Nanobody design against a UPF0033 domain-containing protein

Target, a UPF0033 domain-containing protein from Syntrophobacteraceae: MQADKKLDLCGVLAPYCLLMCKSELAYMEPEAILEVHLRDPQTIEDLLTILDRSGETVLAQLQGEDHTCLWILKGKSKRPHAAASPGM

Starting nanobody, numbered sequentially along the chain: QVQLVESGGGLVQAGGSLRLSCAASGSISSNYNAGWYRQAPGKQRELVATIFSNGSTKYADSVKGRFTISRDNAKNTVYLQMNSLKPEDTAVYYCRHVVVTGGRLSMYWGQGTQVTVSS

Predicted structure:
């Protein structure tokens, strides 16, 4: 299967990486897959922590030549902070 | 193509230990991400532990300090060492692998192995 969306953050400063990743996930359909490319190790750790809390799952983490690739499964989150979308 | 076979489940008394194995057969990349999930009757399947292709691990809060995920890449086998087992750990345990090749994800699930912890 392919990711439903790809987000390349390798040239993006750390504070914006988290915001952009969360923004993309917020508008994706439940169970869709986001492929994220990024370099900053601290951002990766922060994402893993935040995603656990929001019900998203990191399916895969691969180390490339000069960056890391993450594949994130959008959850069926029922938490109060999840975006309330019409439909599912 | 790839089949995952769990083994090592069974009946054990509270406080006991079990070691689950997940062997992959078929053609699988050496760079795979593995997870153990469990599902108790009437509950949703939950993630227990993950080991990523880079070797980093994550655990559910309910098993931290008691369970250890590990991998033997030469044997394409992932293990879950379960210590200090509680009746609440009773569930069917499933192994899952994720392989990424050429930007494509392949996800494989085992059929599950029963773990029963008696008080």
């Amino acid at each position: 299967m392919q990711a439903d969306k790809k987000l390349d953050l390798c040239g993006v400063l750390a504070p914006y990486c988290l915001l952009m990743c969360k923004s993309e996930l917020a508008y994706m359909e439940p169970e869709a897959i986001l492929e994220v490319h990024l370099r900053d190790p601290q951002t990766i750790e922060d994402l893993l922590t935040i995603l656990d809390r929001s019900g998203e799952t990191v399916l895969a983490q691969l180390q490339g030549e000069d960056h890391t690739c993450l594949w994130i499964l959008k959850g069926k989150s029922k938490r109060p902070h999840a975006a309330a979308s019409p439909g599912m | 193509q790839v089949q995952l076979v769990e083994s090592g489940g069974g009946l054990v008394q509270a406080g006991g230990s079990l070691r689950l194995s997940c062997a992959a057969s078929g053609s699988i990349s050496s760079n795979y991400n593995a997870g153990w999930y469990r599902q108790a009757p009437g509950k949703q399947r939950e993630l227990v532990a993950t080991i990523f292709s880079n070797g980093s691990t994550k655990y559910a809060d309910s098993v931290k300090g008691r369970f250890t995920i590990s991998r033997d890449n030469a044997k394409n086998t992932v293990y879950l060492q379960m210590n200090s087992l509680k009746p609440e750990d009773t569930a069917v345990y499933y192994c899952r692998h994720v392989v990424v090749t050429g930007g494509r994800l392949s996800m494989y699930w085992g059929q599950g192995t029963q773990v029963t912890v008696s008080s």

Every structure and binding effect here is a computed prediction, not a measurement.

1. The first round makes two binder swaps, F52W and L105Q. Phe52 in CDR2 rests on target Val58, Ala60 and Gln61; Leu105 in CDR3 touches target Trp71 and shares a backbone hydrogen bond with target Met1. The sequence containing both is predicted to bind far more loosely, so the starting design remains the baseline. No reliable pose emerges. Tryptophan may be too bulky, or glutamine too polar beside the target's aromatic ring.

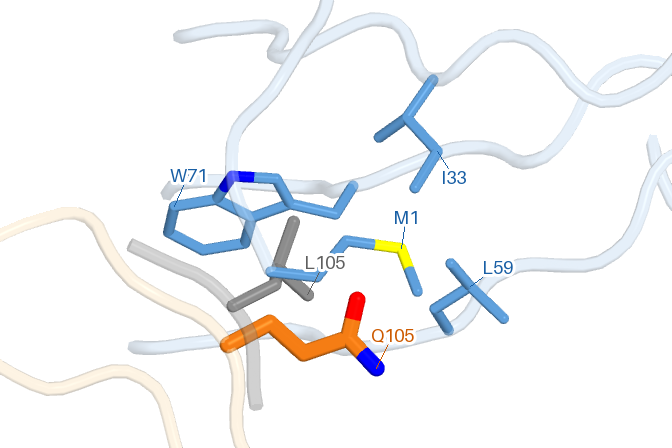
L105Q beside target Met1, Ile33, Leu59 and Trp71, with the old side chain gray, the new one orange and target residues blue. These views use one predicted model apiece and draw its polar contacts as dashes; the description keeps to bonds found in a majority of the models.

2. Next come N33T and R96M. Asn33 in CDR1 touches target Ala60 and hydrogen-bonds to the target's Gln61 backbone; Arg96 in CDR3 grazes target Leu59. The swaps leave predicted binding about the same and are not kept. Thr33 trades the old contacts for packing against target Leu59, perhaps an even exchange, while Met96 makes no lasting contact.

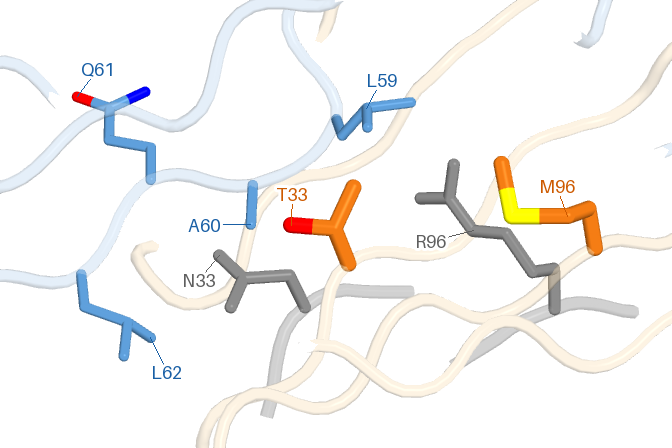
N33T and R96M with target Leu59, Ala60, Gln61 and Leu62.

3. This round pairs N54T with L105I. Asn54 in CDR2 hydrogen-bonds to target Gln61, and Leu105 contacts target Met1 and Trp71. All told, the variant is predicted to bind more strongly and becomes the baseline. Thr54 exchanges the hydrogen bond for packing against target Gln61 and Leu62. Ile105 keeps the backbone bond and lies against target Met1, Gln2, Ile33 and Trp71. Broader packing by these branched side chains probably helps, though neither swap is isolated.

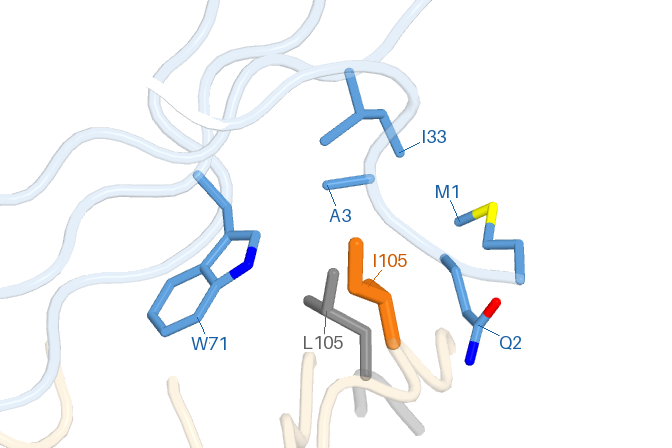
L105I among target Met1, Gln2, Ala3, Ile33 and Trp71.

4. The swaps are T54Q, V100L and R104Y. Thr54 touches target Gln61 and Leu62; in CDR3, Val100 meets target Trp71 and Arg104 brushes target Met1 and Gln2. The sequence containing them is predicted to bind more loosely and is dropped. Gln54 hydrogen-bonds to target Gln63 and Thr68, Leu100 stays on target Trp71, and Tyr104 meets target Gln2. The pose shifts, bringing binder Asn31 onto target Gln63 but pulling Phe52 off target Val58 and Ala60. That lost nonpolar packing may outweigh the added bonds.

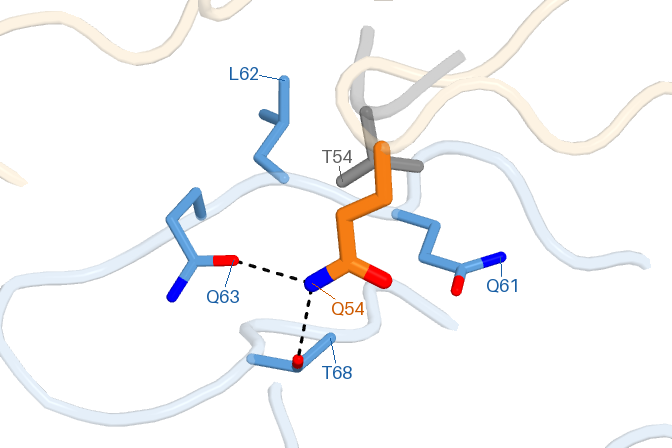
T54Q with target Gln61, Leu62, Gln63 and Thr68.

5. V98L and R104G both alter CDR3, where Val98 sits against target Leu59 and Arg104 skims the target's N-terminus. They make the binder's predicted binding worse, and the baseline stands. Both new residues make only glancing contacts. In a shifted pose, hydrogen bonds form to the target backbone at Gln61 and Gln63, but Val100 leaves target Trp71 and binder Ile105 loses some packing. The longer leucine or the flexible glycine may unseat the loop.

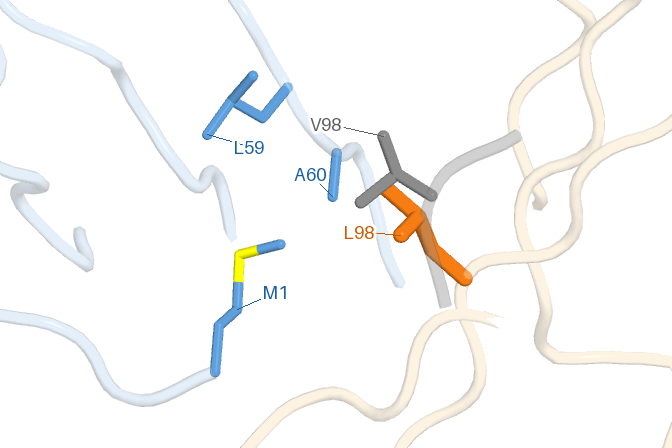
V98L near target Met1, Leu59 and Ala60.

6. N33D and R104E introduce two acids. Asn33 contacts target Ala60 and the Gln61 backbone; Arg104 only grazes the target. All told, the variant is predicted to bind about as well and is not carried forward. Asp33 preserves the hydrogen bond, Glu104 bonds to the target's Met1 backbone, and binder Asn31 and Ser53 bond to the target's Gln63 backbone. Phe52, however, loses target Val58 and Ala60, which may cancel those gains.

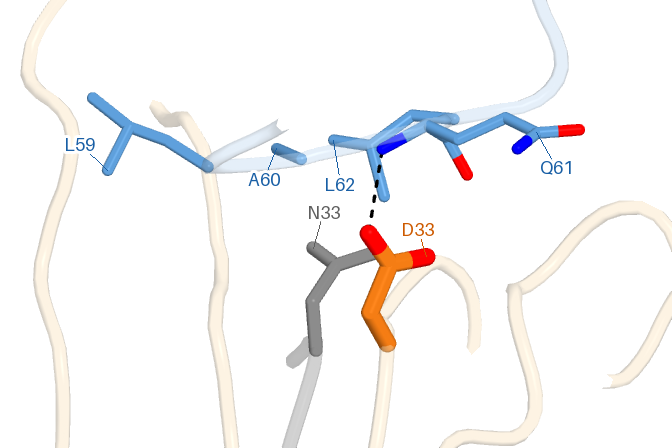
N33D with target Leu59, Ala60, Gln61 and Leu62.

7. This round combines T54V, G103H and I105V. Thr54 lies on target Gln61 and Leu62, Gly103 in CDR3 skims the target's N-terminus, and Ile105 touches target Met1, Gln2, Ile33 and Trp71. The resulting sequence is predicted to bind more loosely and is set aside. Val54 adds target Gln63, and His103 stays peripheral. Val105 retains the backbone bond but packs only against target Trp71, suggesting that valine is too short to fill this site.

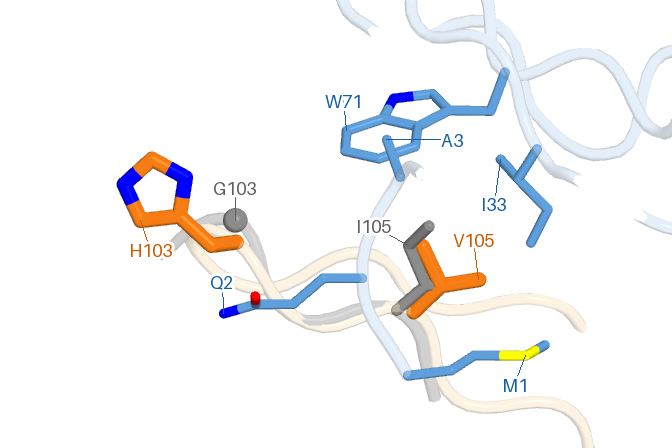
I105V and G103H near target Met1, Gln2, Ile33 and Trp71.

8. The swaps are N33Q, V100L and G103L. Asn33 bonds to the target's Gln61 backbone, Val100 touches target Trp71, and Gly103 makes little contact. Together they make predicted binding far worse, leaving the baseline unchanged. The variant cannot be placed with confidence, so contacts offer no explanation. All three residues grow, making crowding one possibility.

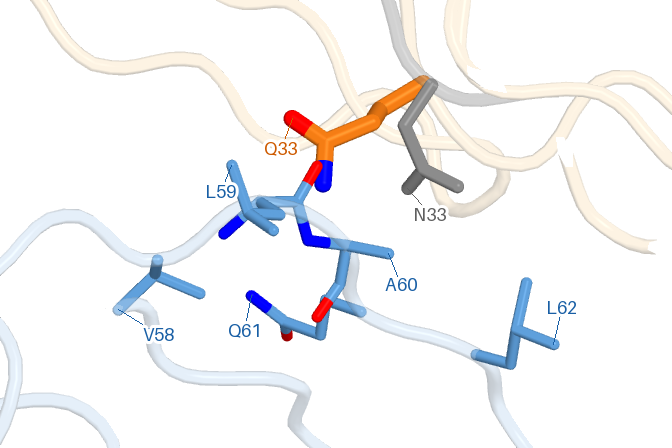
N33Q laid onto the earlier design's pose, beside target Val58 through Leu62.

9. F52K comes with I105F. Phe52 covers target Val58, Ala60 and Gln61, while Ile105 sits among target Met1, Gln2, Ile33 and Trp71. All told, the variant is predicted to bind far more weakly and is discarded. Its pose is uncertain. Lysine may bring charge onto a largely nonpolar patch, or the new ring at binder position 105 may not fit.

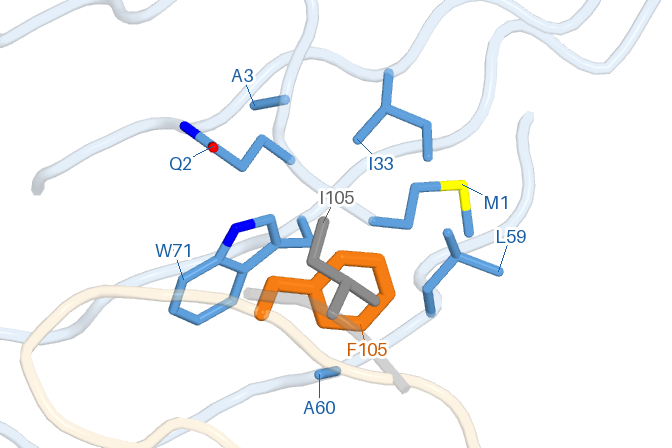
I105F with target Met1, Ile33, Leu59 and Trp71.

10. Next are N33G and M107Q. Asn33 contacts target Ala60 and Gln61; Met107 in CDR3 lies against target Met1 and Leu59. The sequence containing both is predicted to bind far more loosely, and neither is kept. No dependable complex is modeled. Glycine removes a hydrogen-bonding side chain and glutamine puts an amide beside hydrophobic residues; either could be costly.

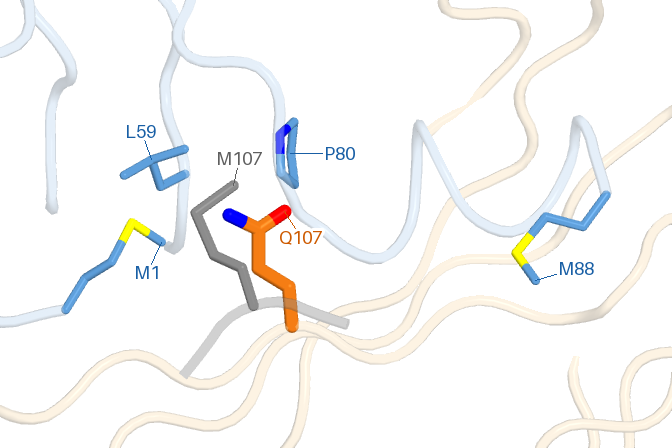
M107Q near target Met1, Leu59, Pro80 and Met88.

11. S56T and K58N alter CDR2. In the baseline, Ser56 grazes target Gln61 and Lys58 forms a salt bridge with Asp52 on a target helix. The swaps make predicted binding better, and both enter the baseline. Thr56 lightly touches target Leu48 and Gln61, while Asn58 gives up the salt bridge and rests on target Leu48. Packing against the helix may compensate for the lost charge pair, but the two swaps' effects cannot be separated.

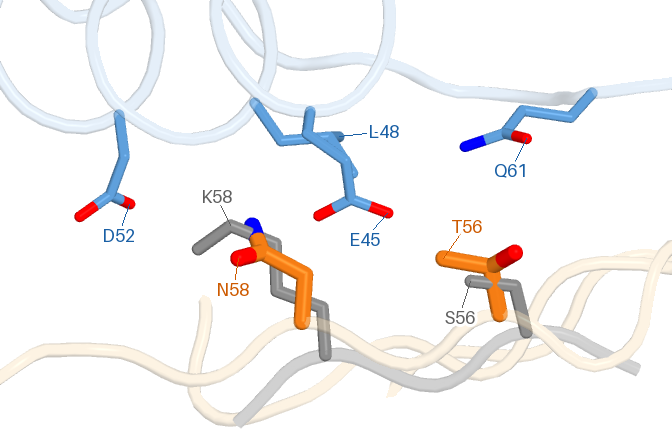
K58N and S56T with target Glu45, Leu48, Asp52 and Gln61.

12. This round tests N31V, F52I and R104Y. Asn31 in CDR1 brushes target Leu62, Phe52 now touches target Leu48 as well as Val58, Ala60 and Gln61, and Arg104 skims the target's N-terminus. All told, the variant is predicted to bind far more weakly, so the baseline holds. Without a trustworthy pose the cause is unclear, though losing the well-packed phenyl ring is a plausible one.

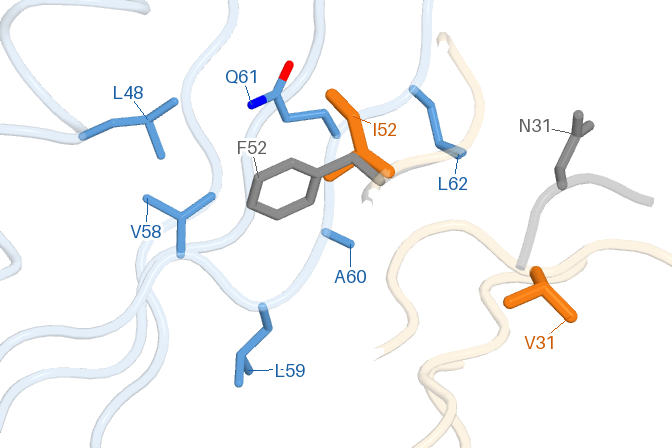
F52I and N31V laid onto the earlier design's pose, near target Leu48 and Val58 through Leu62.

13. The swaps are N31K, F52L and V98T. Asn31 grazes target Leu62, Phe52 spans the target's helix and strand, and Val98 touches target Leu59. The sequence containing them is predicted to bind far more loosely and is dropped. Lys31 stays marginal, Leu52 keeps the strand contacts but misses target Leu48, and Thr98 still meets target Leu59. These modest changes do not explain so large a drop. Leucine may fit less well than a flat ring, or threonine's hydroxyl may suit its nonpolar neighbor poorly.

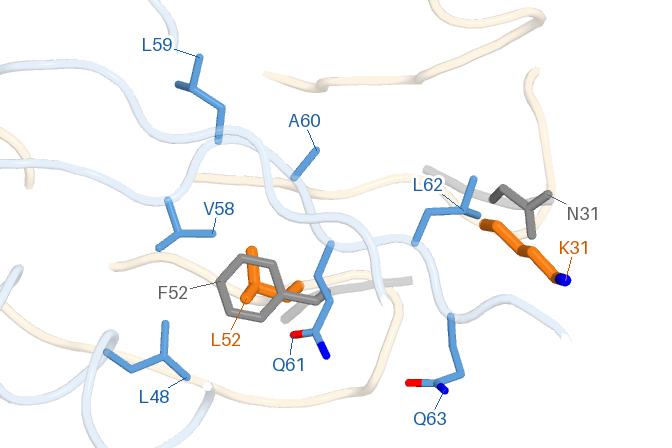
F52L and N31K with target Leu48 and Val58 through Gln63.

14. N58R comes with T101V and S106T. Asn58 rests on target Leu48, while Thr101 and Ser106 in CDR3 have no persistent target contact. The swaps make predicted binding better, and all three join the baseline. Arg58 keeps target Leu48 and forms salt bridges with target Glu45 and Asp52, although binder Phe52 loses its contact with that leucine. Val101 and Thr106 remain off the interface. Arginine, combining packing with a broad charged tip, is the likeliest contributor, but it is not tested alone.

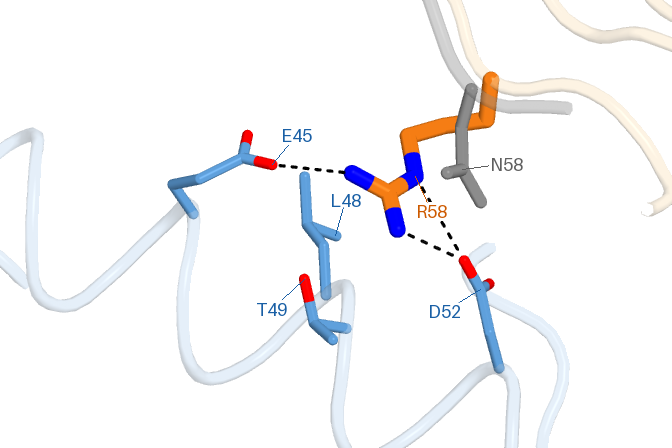
N58R with target Glu45, Leu48, Thr49 and Asp52.

15. V98P, V100I and R104K all fall in CDR3. Val98 touches target Leu59, Val100 touches target Trp71, and Arg104 brushes target Met1 and Gln2. All told, the variant is predicted to bind far more weakly and is not kept. No convincing binding arrangement appears. Proline restricts the backbone and lacks an amide hydrogen, so it may distort the loop, though the other swaps could contribute.

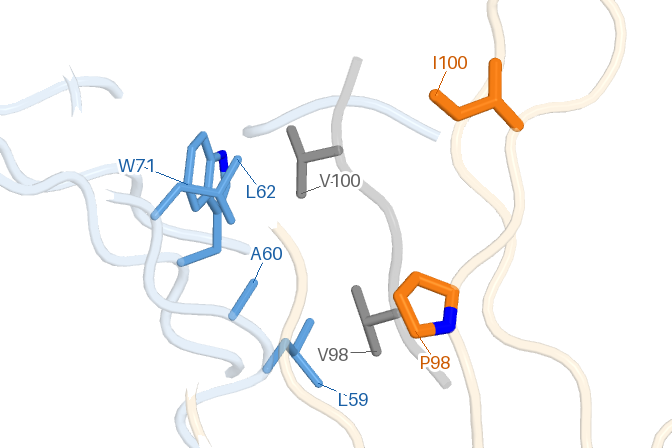
V100I and V98P laid onto the earlier design's pose, near target Leu59, Ala60, Leu62 and Trp71.

16. This round pairs I105L with M107L. Ile105 contacts target Met1, Gln2, Ile33 and Trp71; Met107 contacts target Met1 and Leu59. The sequence containing both is predicted to bind about as tightly, and the baseline stays. Leu105 keeps the backbone bond and trades target Gln2 and Ile33 for Leu59, while Leu107 touches only target Met1. The pair seems to redistribute similar hydrophobic coverage, which also cautions against crediting round 3 to isoleucine alone.

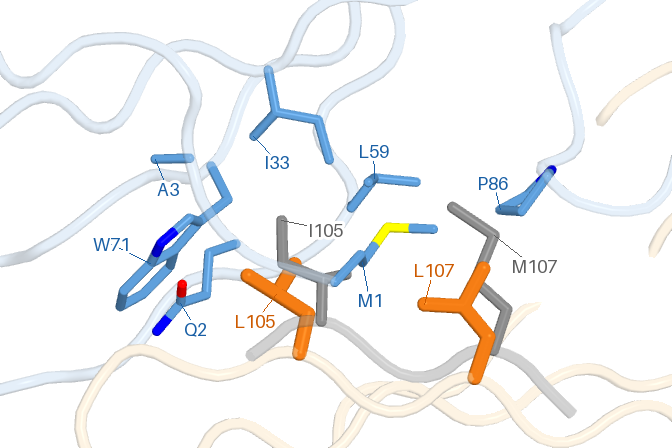
I105L and M107L with target Met1, Gln2, Ile33, Leu59 and Trp71.

The best design is the round 14 baseline, predicted to bind far better than the start, with a confidently modeled interface. It carries N54T, S56T, K58R, T101V, L105I and S106T.

Final sequence: QVQLVESGGGLVQAGGSLRLSCAASGSISSNYNAGWYRQAPGKQRELVATIFSTGTTRYADSVKGRFTISRDNAKNTVYLQMNSLKPEDTAVYYCRHVVVVGGRITMYWGQGTQVTVSS

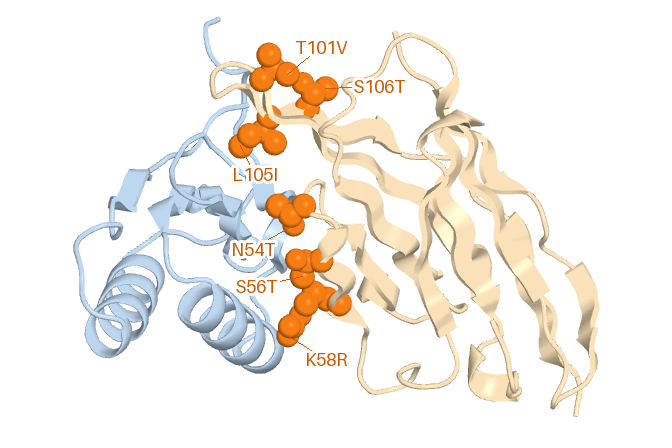
The whole final complex, with the target pale blue, the binder pale orange and side chains that differ from the start as orange spheres.

Along the target's Val58 to Gln63 strand, the predictions favor a binder with phenylalanine at 52, a compact threonine at 54, and small polar residues, Asn33 and Ser53, bonding to the target's Gln61 backbone. At the target helix they favor binder Arg58, which reaches target Glu45 and Asp52 while covering Leu48. Around target Met1, Ile33, Leu59 and Trp71 they favor a hydrophobic CDR3: valines at 98 and 100, Ile105 with its backbone bond, and Met107, with paired leucines tolerated at the last two positions.

The predictions disfavor every tested variant that replaces binder Phe52, Val98 or Val100, or puts glutamine, valine or phenylalanine at 105 or glutamine at 107, although each of these swaps comes with others. Extra hydrogen bonds bring no predicted gain when the existing nonpolar packing is lost along the way.